# Editing an antibody Fv against a mycobacterial BON domain protein

The target is a BON domain-containing protein from the Mycobacteriaceae; the sequence used may be just one domain of it. The binding site is largely helical, bordered by strand and loop residues.

Target sequence: MSTAQQAYDVLDRLDASGDRCTVAYQLADGTTRSIEGTMSTTEARVAVAVAADLGATRITIGRFDS

Starting antibody Fv: VH: EVKLVESGPELKKPGETVKISCKASGFTDTYYLTNWVKQAPGKGLKWMGWINVNTGETTYADDFKGRFAFSLETSASTAYLQINNLKNEDTATYFCARITVKYTGLVYWGQGTTLTVSS VL: DIVMTQAPATLSVTPGDRVSLSCRASQSLDFPPYWYQQKSHESPRLLLKYGSILMSGIPSRFSGSGSGSDFTLTINSVEPEDVGMYYCQNIGGGSFTFGGGTKLEIK

The predicted pose of the binder on its target:
């Protein structure tokens, strides 16, 4: 299962709750990037797609009650 | 074949209501946003907002918070744009466009629906 | 909503010219924008995703660059078929606003 698919699976579970989330990802050289602020699961899917296209080796979805 | 087919041209008078449809076929991805985009004659593209076809969640651009409503008929794979209390400035071509959010930024466009509002 | 500002409004060029189209966002973007081409009476066509990634079937004379709030679409050697409108679009933050567009025309 790809890094992106794992993140999408998390987002699929969050869709029903309406919770906001955060997105962070790690590049092949070990550096990490965090998208500023919380976002909807819809916004997070866009971020995951971009991170995957950039070759991220790890994508992390954080959960927050909203 | 993946495609979006919009309803035909509309001729309306000010004060009336229009409902434009966008029927999707051939889509197999698990998640989509249907965007609505206005283009007045000779003008640029204006993003109106989107509807999440899986959840029904909507977002409207600031200029389109009011007379405009997005909806779904999931059983018919169809999204709708409704415009109430039509005004002459609503004269435009209205596009639907789907963004798939699984792995890629692929975008699919409908052919556009021309709306003319005149007294 | 994020405002996307494109310049110039119109570019009149000769085939073979190298041209650059500007797109500036009202705030720094988390992700570079999409770039579209729209020919008369057609639906828009996606040229570049995420500022610089060329879509399948798009000629290599199209390229993109920029970061933060300042982005550029470059056509290395304009061909007559490139006549049309060019739009940038924000794809982050849930607000997918377009720039006002740049018209490319041939002298």
């Amino acid at each position: 299962m790809s890094t992106a698919q794992q993140a999408y699976d998390v987002l699929d579970r969050l869709d029903a709750s309406g919770d906001r989330c955060t997105v962070a990802y790690q590049l092949a050289d070990g550096t990490t990037r965090s998208i500023e602020g919380t976002m909807s699961t819809t916004e997070a899917r866009v971020a995951v797609a971009v991170a995957a296209d950039l070759g991220a080796t790890r994508i992390t979805i954080g959960r927050f009650d909203s | 074949e993946v495609k979006l087919v919009e309803s035909g041209p509309e001729l309306k008078k000010p004060g009336e209501t229009v409902k434009i449809s966008c029927k999707a076929s051939g889509f197999t991805d698990t998640y989509y946003l249907t965007n609505w985009v206005k283009q007045a004659p000779g003008k640029g593209l204006k993003w109106m907002g989107w509807i999440n076809v899986n959840t029904g969640e909507t977002t409207y651009a600031d200029d389109f918070k009011g007379r405009f409503a997005f909806s779904l008929e999931t059983s018919a794979s169809t999204a709708y744009l409704q415009i109430n209390n039509l005004k002459n400035e609503d004269t435009a071509t209205y596009f639907c466009a789907r963004i798939t959010v699984k792995y890629t930024g692929l975008v699919y466009w409908g052919q556009g629906t021309t709306l003319t509002v005149s007294s | 909503d994020i405002v996307m500002t494109q310049a110039p409004a119109t570019l009149s060029v000769t085939p073979g010219d190298r041209v650059s189209l500007s797109c500036r966002a009202s705030q720094s973007l988390d992700f570079p924008p999409y770039w579209y081409q729209q020919k008369s009476h057609e639906s828009p066509r996606l040229l570049l995703k995420y500022g610089s990634i060329l879509m399948s079937g798009i000629p290599s004379r199209f390229s993109g660059s920029g970061s933060g709030s300042d982005f550029t679409l470059t056509i290395n050697s304009v061909e007559p078929e490139d006549v049309g409108m060019y739009y940038c679009q924000n794809i982050g933050g849930g607000s997918f606003t377009f720039g006002g567009g740049t018209k490319l025309e041939i002298k």

Every structure here is modeled, and every statement about binding is a prediction drawn from those models rather than a measurement. Numbering is sequential along each chain, and antibody residues are marked heavy or light. Each mutant is compared with the parent, the best design so far.

At the start, heavy Leu33, Trp50, Asn52 and Glu57 surround target Thr42, while heavy CDR-H3 reaches target Tyr8 and Arg45. Light Phe31 lies against target Ile35, Ala47 and Val50, and light Lys49 and Tyr50 engage target Asp53.

## Heavy Thr104Gln and light Phe31Ile

For this mutant, the predicted verdict is detrimental. No reliable pose emerges, so explanations rest on the parent. Heavy Thr104 only grazes target Ala49, whereas light Phe31 in CDR-L1 covers a hydrophobic patch that the smaller, branched isoleucine may fill poorly.

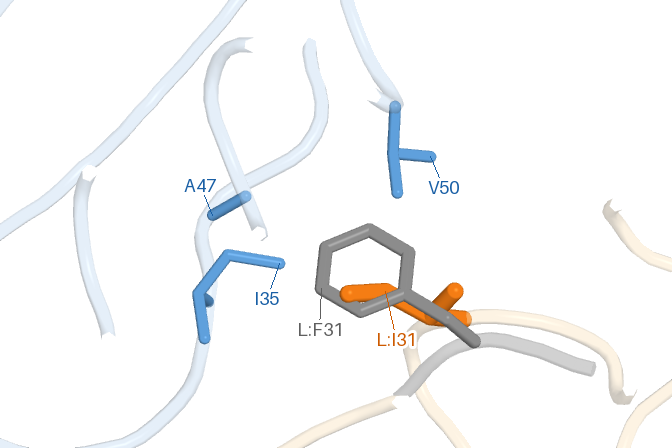
Light Phe31Ile beside target Ile35, Ala47 and Val50, with the old side chain gray, the new one orange and target residues blue. These views use one predicted model apiece and draw its polar contacts as dashes; the text follows the consensus of the predictions, so the two can differ.

## Heavy Leu33Asp with light Phe31Tyr and Ile91Leu

Relative to the parent, these edits are predicted to strongly disfavor complex formation, and the binding mode is uncertain. Heavy Asp33 puts a charge where leucine met target Thr42, and light Tyr31 brings a hydroxyl to a nonpolar patch. Either could be costly to bury. Light Ile91, in CDR-L3, had only brushed target Val46 and Val50.

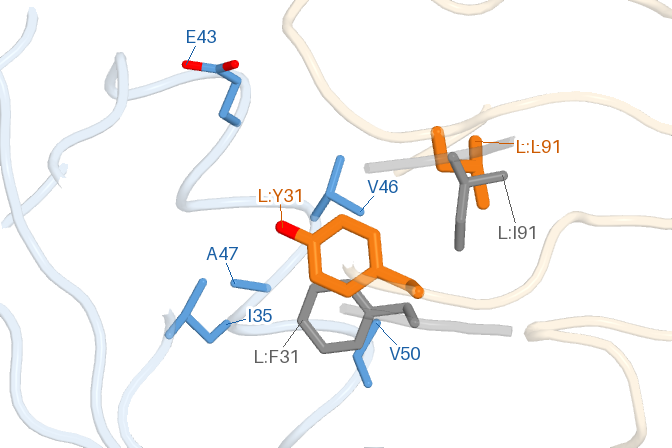
Light Phe31Tyr and Ile91Leu with target Ile35, Val46, Ala47 and Val50.

## Heavy Val101Ile and light Asp30Thr

With these edits, the complex is expected to be about as stable as before. Heavy Ile101 keeps contact with target Arg45 and adds Val46, but valine's backbone hydrogen bond to target Tyr8 disappears, a possible trade-off. Light residue 30 touches target Ile35 either way. The parent stays.

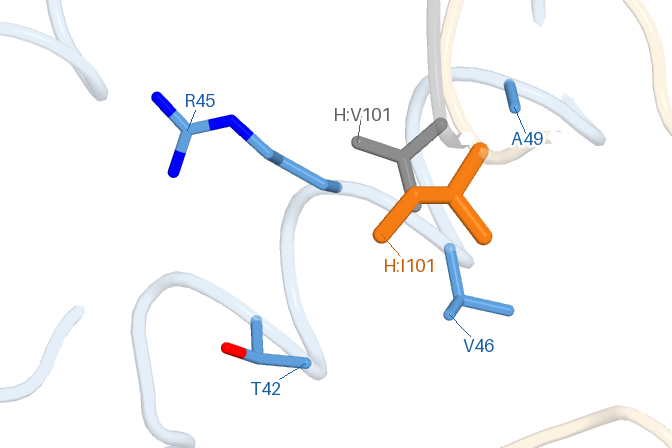
Heavy Val101Ile with target Arg45 and Val46.

## Light Lys49Arg and Phe96Asn

The computed verdict on this pair is unfavorable, with no dependable pose. Light Lys49, a framework residue, forms a salt bridge with target Asp53; arginine preserves the charge but changes its reach and shape. Light Asn96 also removes a ring from the edge of target Val46, so the cause is ambiguous.

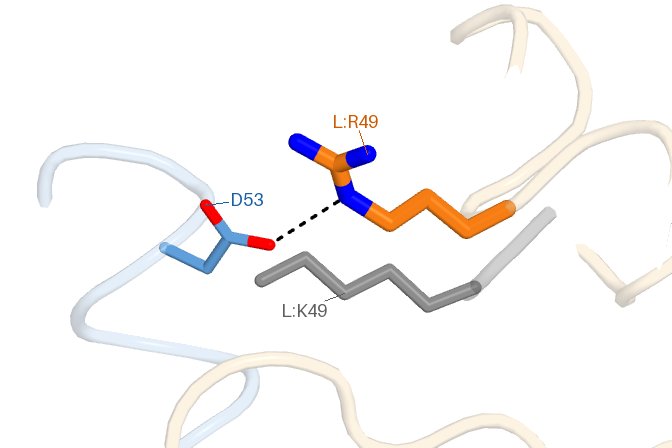
Light Lys49Arg with target Asp53.

## Heavy Tyr103Asp and light Phe31Tyr

This mutant appears, in the model, to form the complex less readily than the parent, and its placement is unresolved. Heavy Tyr103 lightly touched target Gln5 and Tyr8, and aspartate offers far less surface. Light Tyr31 again accompanies a loss, though again not alone.

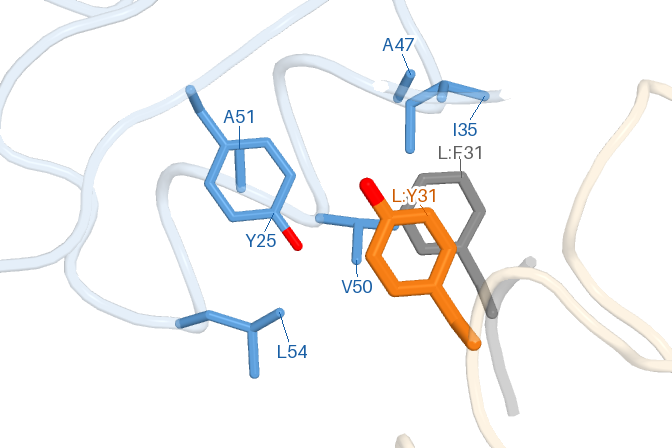
Light Phe31Tyr with target Tyr25, Ile35, Ala47 and Val50.

## Heavy Leu33Thr and Trp50Ser

If the antibody acquires both edits, the complex is predicted to be much less stable. The model cannot place this mutant with confidence. Both original side chains, from CDR-H1 and CDR-H2, press against target Thr42, and shrinking them together probably removes its nonpolar cradle.

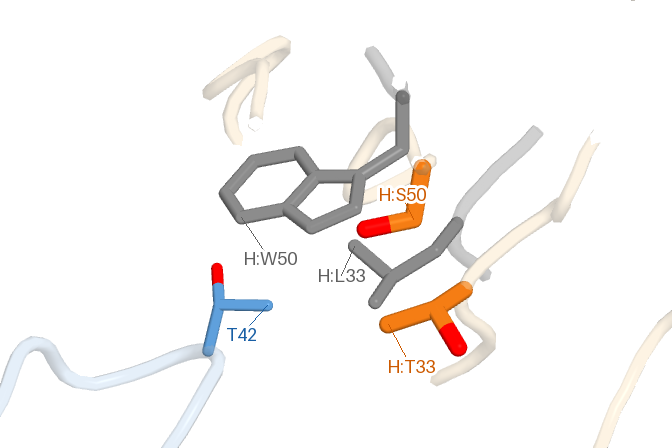
Heavy Leu33Thr and Trp50Ser with target Thr42.

## Heavy Leu33Met and Thr104Arg with light Gly94His

This combination is predicted to be detrimental and yields no trustworthy pose. Heavy Met33 reshapes a contact with target Thr42, while heavy Arg104 and light His94 add bulk where small residues skimmed target Ala49 and Glu43, respectively. Crowding is possible, but the contacts do not settle it.

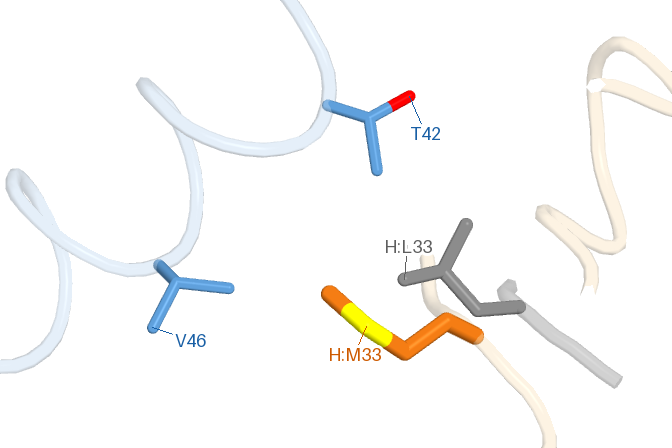
Heavy Leu33Met with target Thr42 and Val46.

## Light Asp30Gly, Phe31Leu and Lys49Asp

Compared with the parent, these edits are computed to disfavor binding, leaving the pose in doubt. Light Gly30 and Leu31 offer less surface to target Ile35. Light Asp49 replaces the salt-bridge partner of target Asp53 with a like charge, which would be expected to repel it.

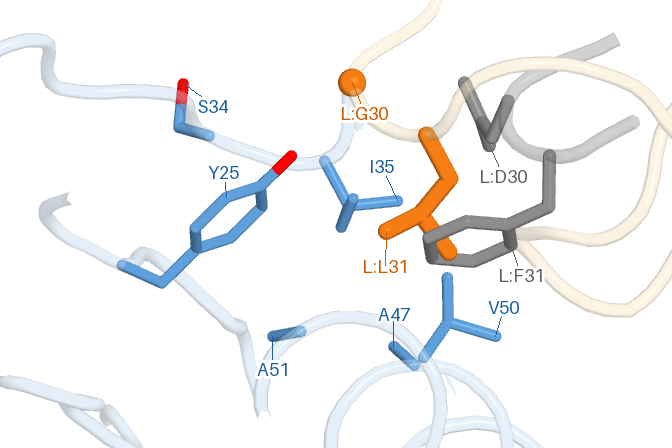
Light Phe31Leu and Asp30Gly with target Ile35, Ala47 and Val50.

## Heavy Gly105Leu and light Gly94Lys

Given these edits, the complex is expected to be more stable. Heavy Gly105 made no lasting contact, but leucine reaches from CDR-H3 to target Val46, Ala49 and Val50, covering a nonpolar helix face. Light Lys94 rests against target Glu43, although it also nears the like charge of target Arg20. Heavy Glu57 gains a hydrogen bond to target Ser40. Added packing plausibly explains the gain, though neither edit is isolated. This mutant becomes the parent.

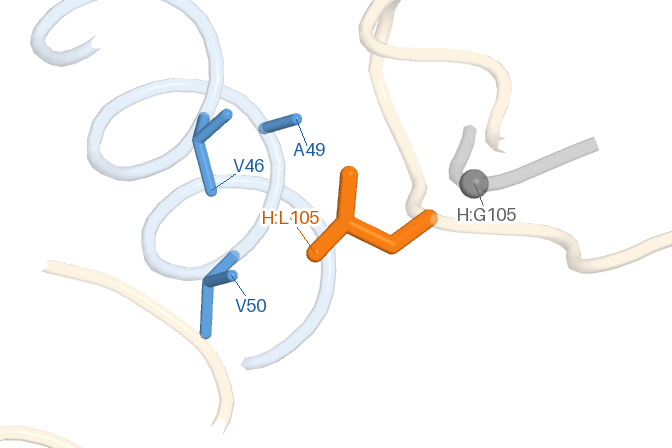
Heavy Gly105Leu with target Val46, Ala49 and Val50.

## Heavy Val101Ile and light Asp30Leu

The predicted verdict on this mutant is beneficial. Heavy residue 101 meets target Arg45 and Val46 both before and after the edit. Light Leu30 exchanges contact with target Ile35 for a backbone hydrogen bond to target Arg33, while light Phe31 loses target Ile35 and Leu54. CDR-L1 may have shifted, but these contacts do not clearly explain the gain. Both edits are carried forward.

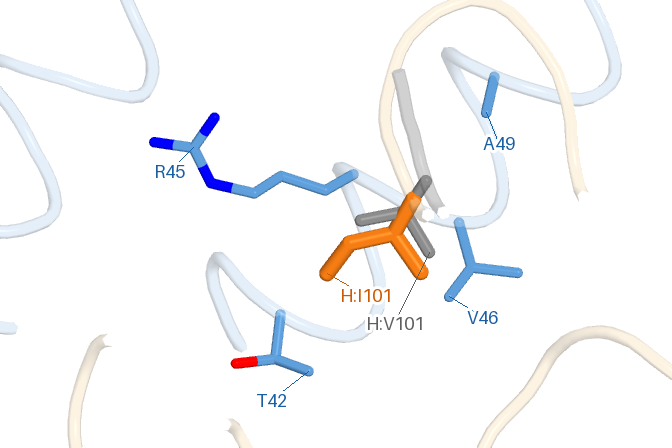
Heavy Val101Ile with target Thr42, Arg45, Val46 and Ala49.

## Heavy Leu106Asp with light Leu30Met and Gly93Leu

Against the parent, these edits are predicted to favor complex formation. Light Gly93 merely grazed target Glu43; leucine nestles among target Met39, Glu43, Val46 and Ala47, a mostly nonpolar surface. Light Met30 keeps the backbone bond to target Arg33 and regains Ile35. Heavy Leu105 gains a backbone hydrogen bond to target Asp53 but loses Ala49.

There are other costs. Heavy Asp106, replacing a leucine without steady contacts, sits near the like charge of target Asp53, and hydrogen bonds vanish from heavy Tyr31 to target Asp12 and heavy Thr104 to target Asp53. The new packing presumably outweighs these, and the mutant becomes the parent.

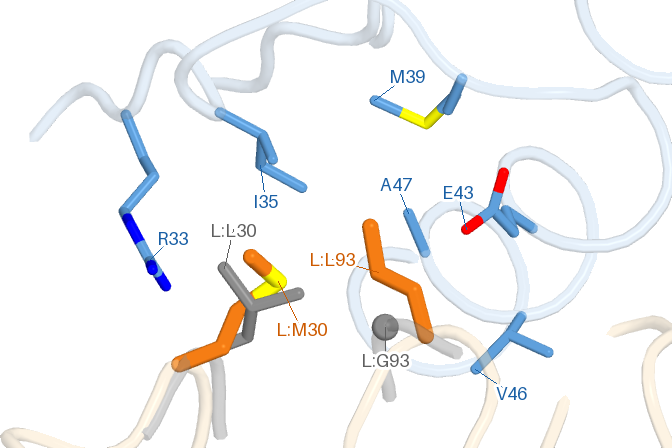
Light Gly93Leu and Leu30Met with target Arg33, Ile35, Met39, Glu43, Val46 and Ala47.

## Heavy Tyr103Ile and light Phe31Lys

With this pair, the modeled complex is far less stable. In the current parent, heavy Tyr103 lies against target Ala4 and Tyr8, hydrogen-bonds to target Gln5, and makes backbone hydrogen bonds with target Tyr8 and Asp53. Isoleucine, lacking the ring and hydroxyl, retains only the Tyr8 contacts. Light Lys31 keeps target Val50 but loses phenylalanine's contact with target Arg33, whose charge it shares. Heavy Leu105 also slips from target Val46 and Val50 to Ala49, suggesting a displaced loop.

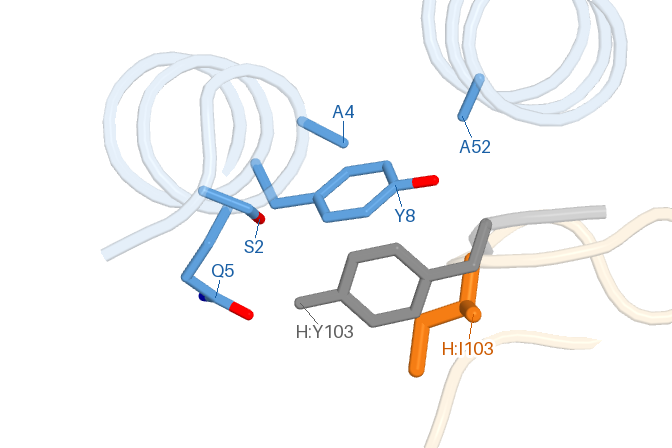
Heavy Tyr103Ile with target Ala4, Gln5 and Tyr8.

## Light Met30Leu and Ile53Thr

These edits are predicted to be inconsequential. Light Leu30 reproduces methionine's contacts with target Arg33 and Ile35, suggesting that either serves. Light Thr53 gives up a faint contact with target Leu54. Heavy Leu105 and light Leu93 both lose target Val46, at no evident cost. The parent is retained.

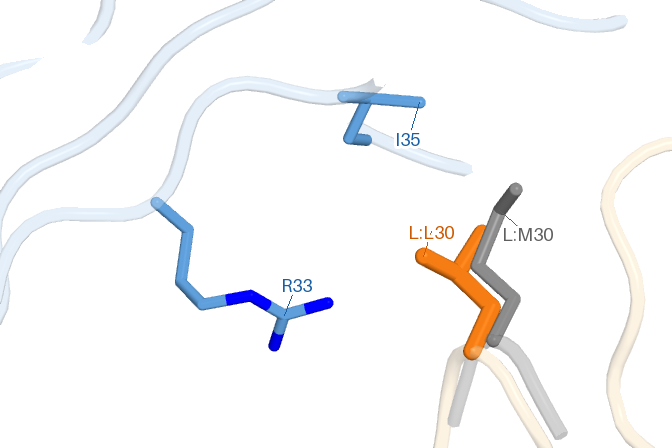
Light Met30Leu with target Arg33 and Ile35.

## Heavy Ile101Tyr and Tyr103Ser with light Lys49Tyr

Relative to the parent, this mutant is computed to sharply disfavor complex formation. Heavy Tyr101 keeps target Arg45 and gains a backbone hydrogen bond to target Tyr8, but loses Val46. Heavy Ser103 retains only a glancing contact with target Asp53, and light Tyr49 forfeits the salt bridge. Heavy Leu105 again leaves target Val46 and Val50, as though Tyr103 helps position the loop.

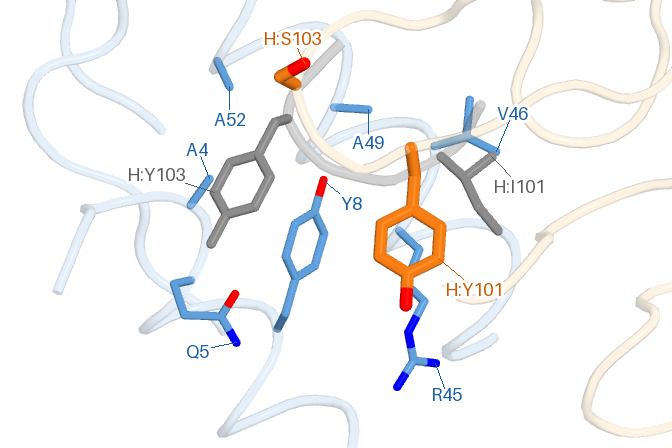
Heavy Tyr103Ser and Ile101Tyr with target Ala4, Gln5, Tyr8, Arg45 and Val46.

## Heavy Leu33Met and Glu57Ala with light Tyr50Leu

Should the antibody take these edits, the complex is predicted to be less stable. Heavy residue 33 only skims target Thr42 and Val46 in either form. Heavy Ala57 cannot keep the hydrogen bond to target Thr42. Light Leu50, in CDR-L2, still covers target Val50, Asp53 and Leu54 but lacks tyrosine's hydrogen bond to Asp53. Heavy Thr104 gains one there, while heavy Tyr103 loses its own, along with contact with target Ala4. Lost polar contacts are the likely cause, and the parent stays.

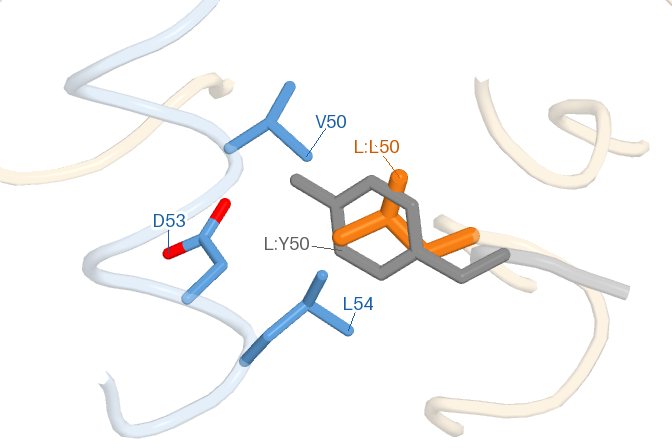
Light Tyr50Leu with target Val50, Asp53 and Leu54.

## The best design

The best design carries heavy Val101Ile, Gly105Leu and Leu106Asp with light Asp30Met, Gly93Leu and Gly94Lys. It is predicted to bind far better than the start, with a confidently modeled interface.

Final sequence: VH: EVKLVESGPELKKPGETVKISCKASGFTDTYYLTNWVKQAPGKGLKWMGWINVNTGETTYADDFKGRFAFSLETSASTAYLQINNLKNEDTATYFCARITIKYTLDVYWGQGTTLTVSS VL: DIVMTQAPATLSVTPGDRVSLSCRASQSLMFPPYWYQQKSHESPRLLLKYGSILMSGIPSRFSGSGSGSDFTLTINSVEPEDVGMYYCQNIGLKSFTFGGGTKLEIK

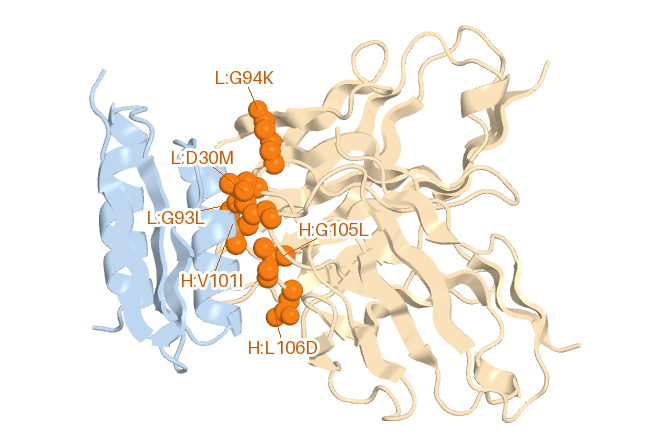
The final complex, with the target pale blue, the antibody pale orange and side chains that differ from the start as orange spheres.

## What this target wants

The predictions favor nonpolar side chains against the helix bearing target Val46 and Val50: leucine at heavy 105 and light 93, isoleucine at heavy 101, and phenylalanine at light 31. Leucine or methionine suits light 30, beside target Arg33 and Ile35.

Around that core, they favor heavy Tyr103 against target Ala4, Gln5 and Tyr8, and light Lys49 and Tyr50 as polar partners for target Asp53. Target Thr42 is served by packing from heavy Trp50 and hydrogen bonds from heavy Asn52 and Glu57.

They argue against shrinking the aromatic residues, stripping those polar partners, or replacing light Phe31 or heavy Leu33. Heavy Asp106 and light Lys94 arrived alongside new packing, so their charges are not shown to help. Because every mutant combines edits, these preferences remain inferences about individual positions.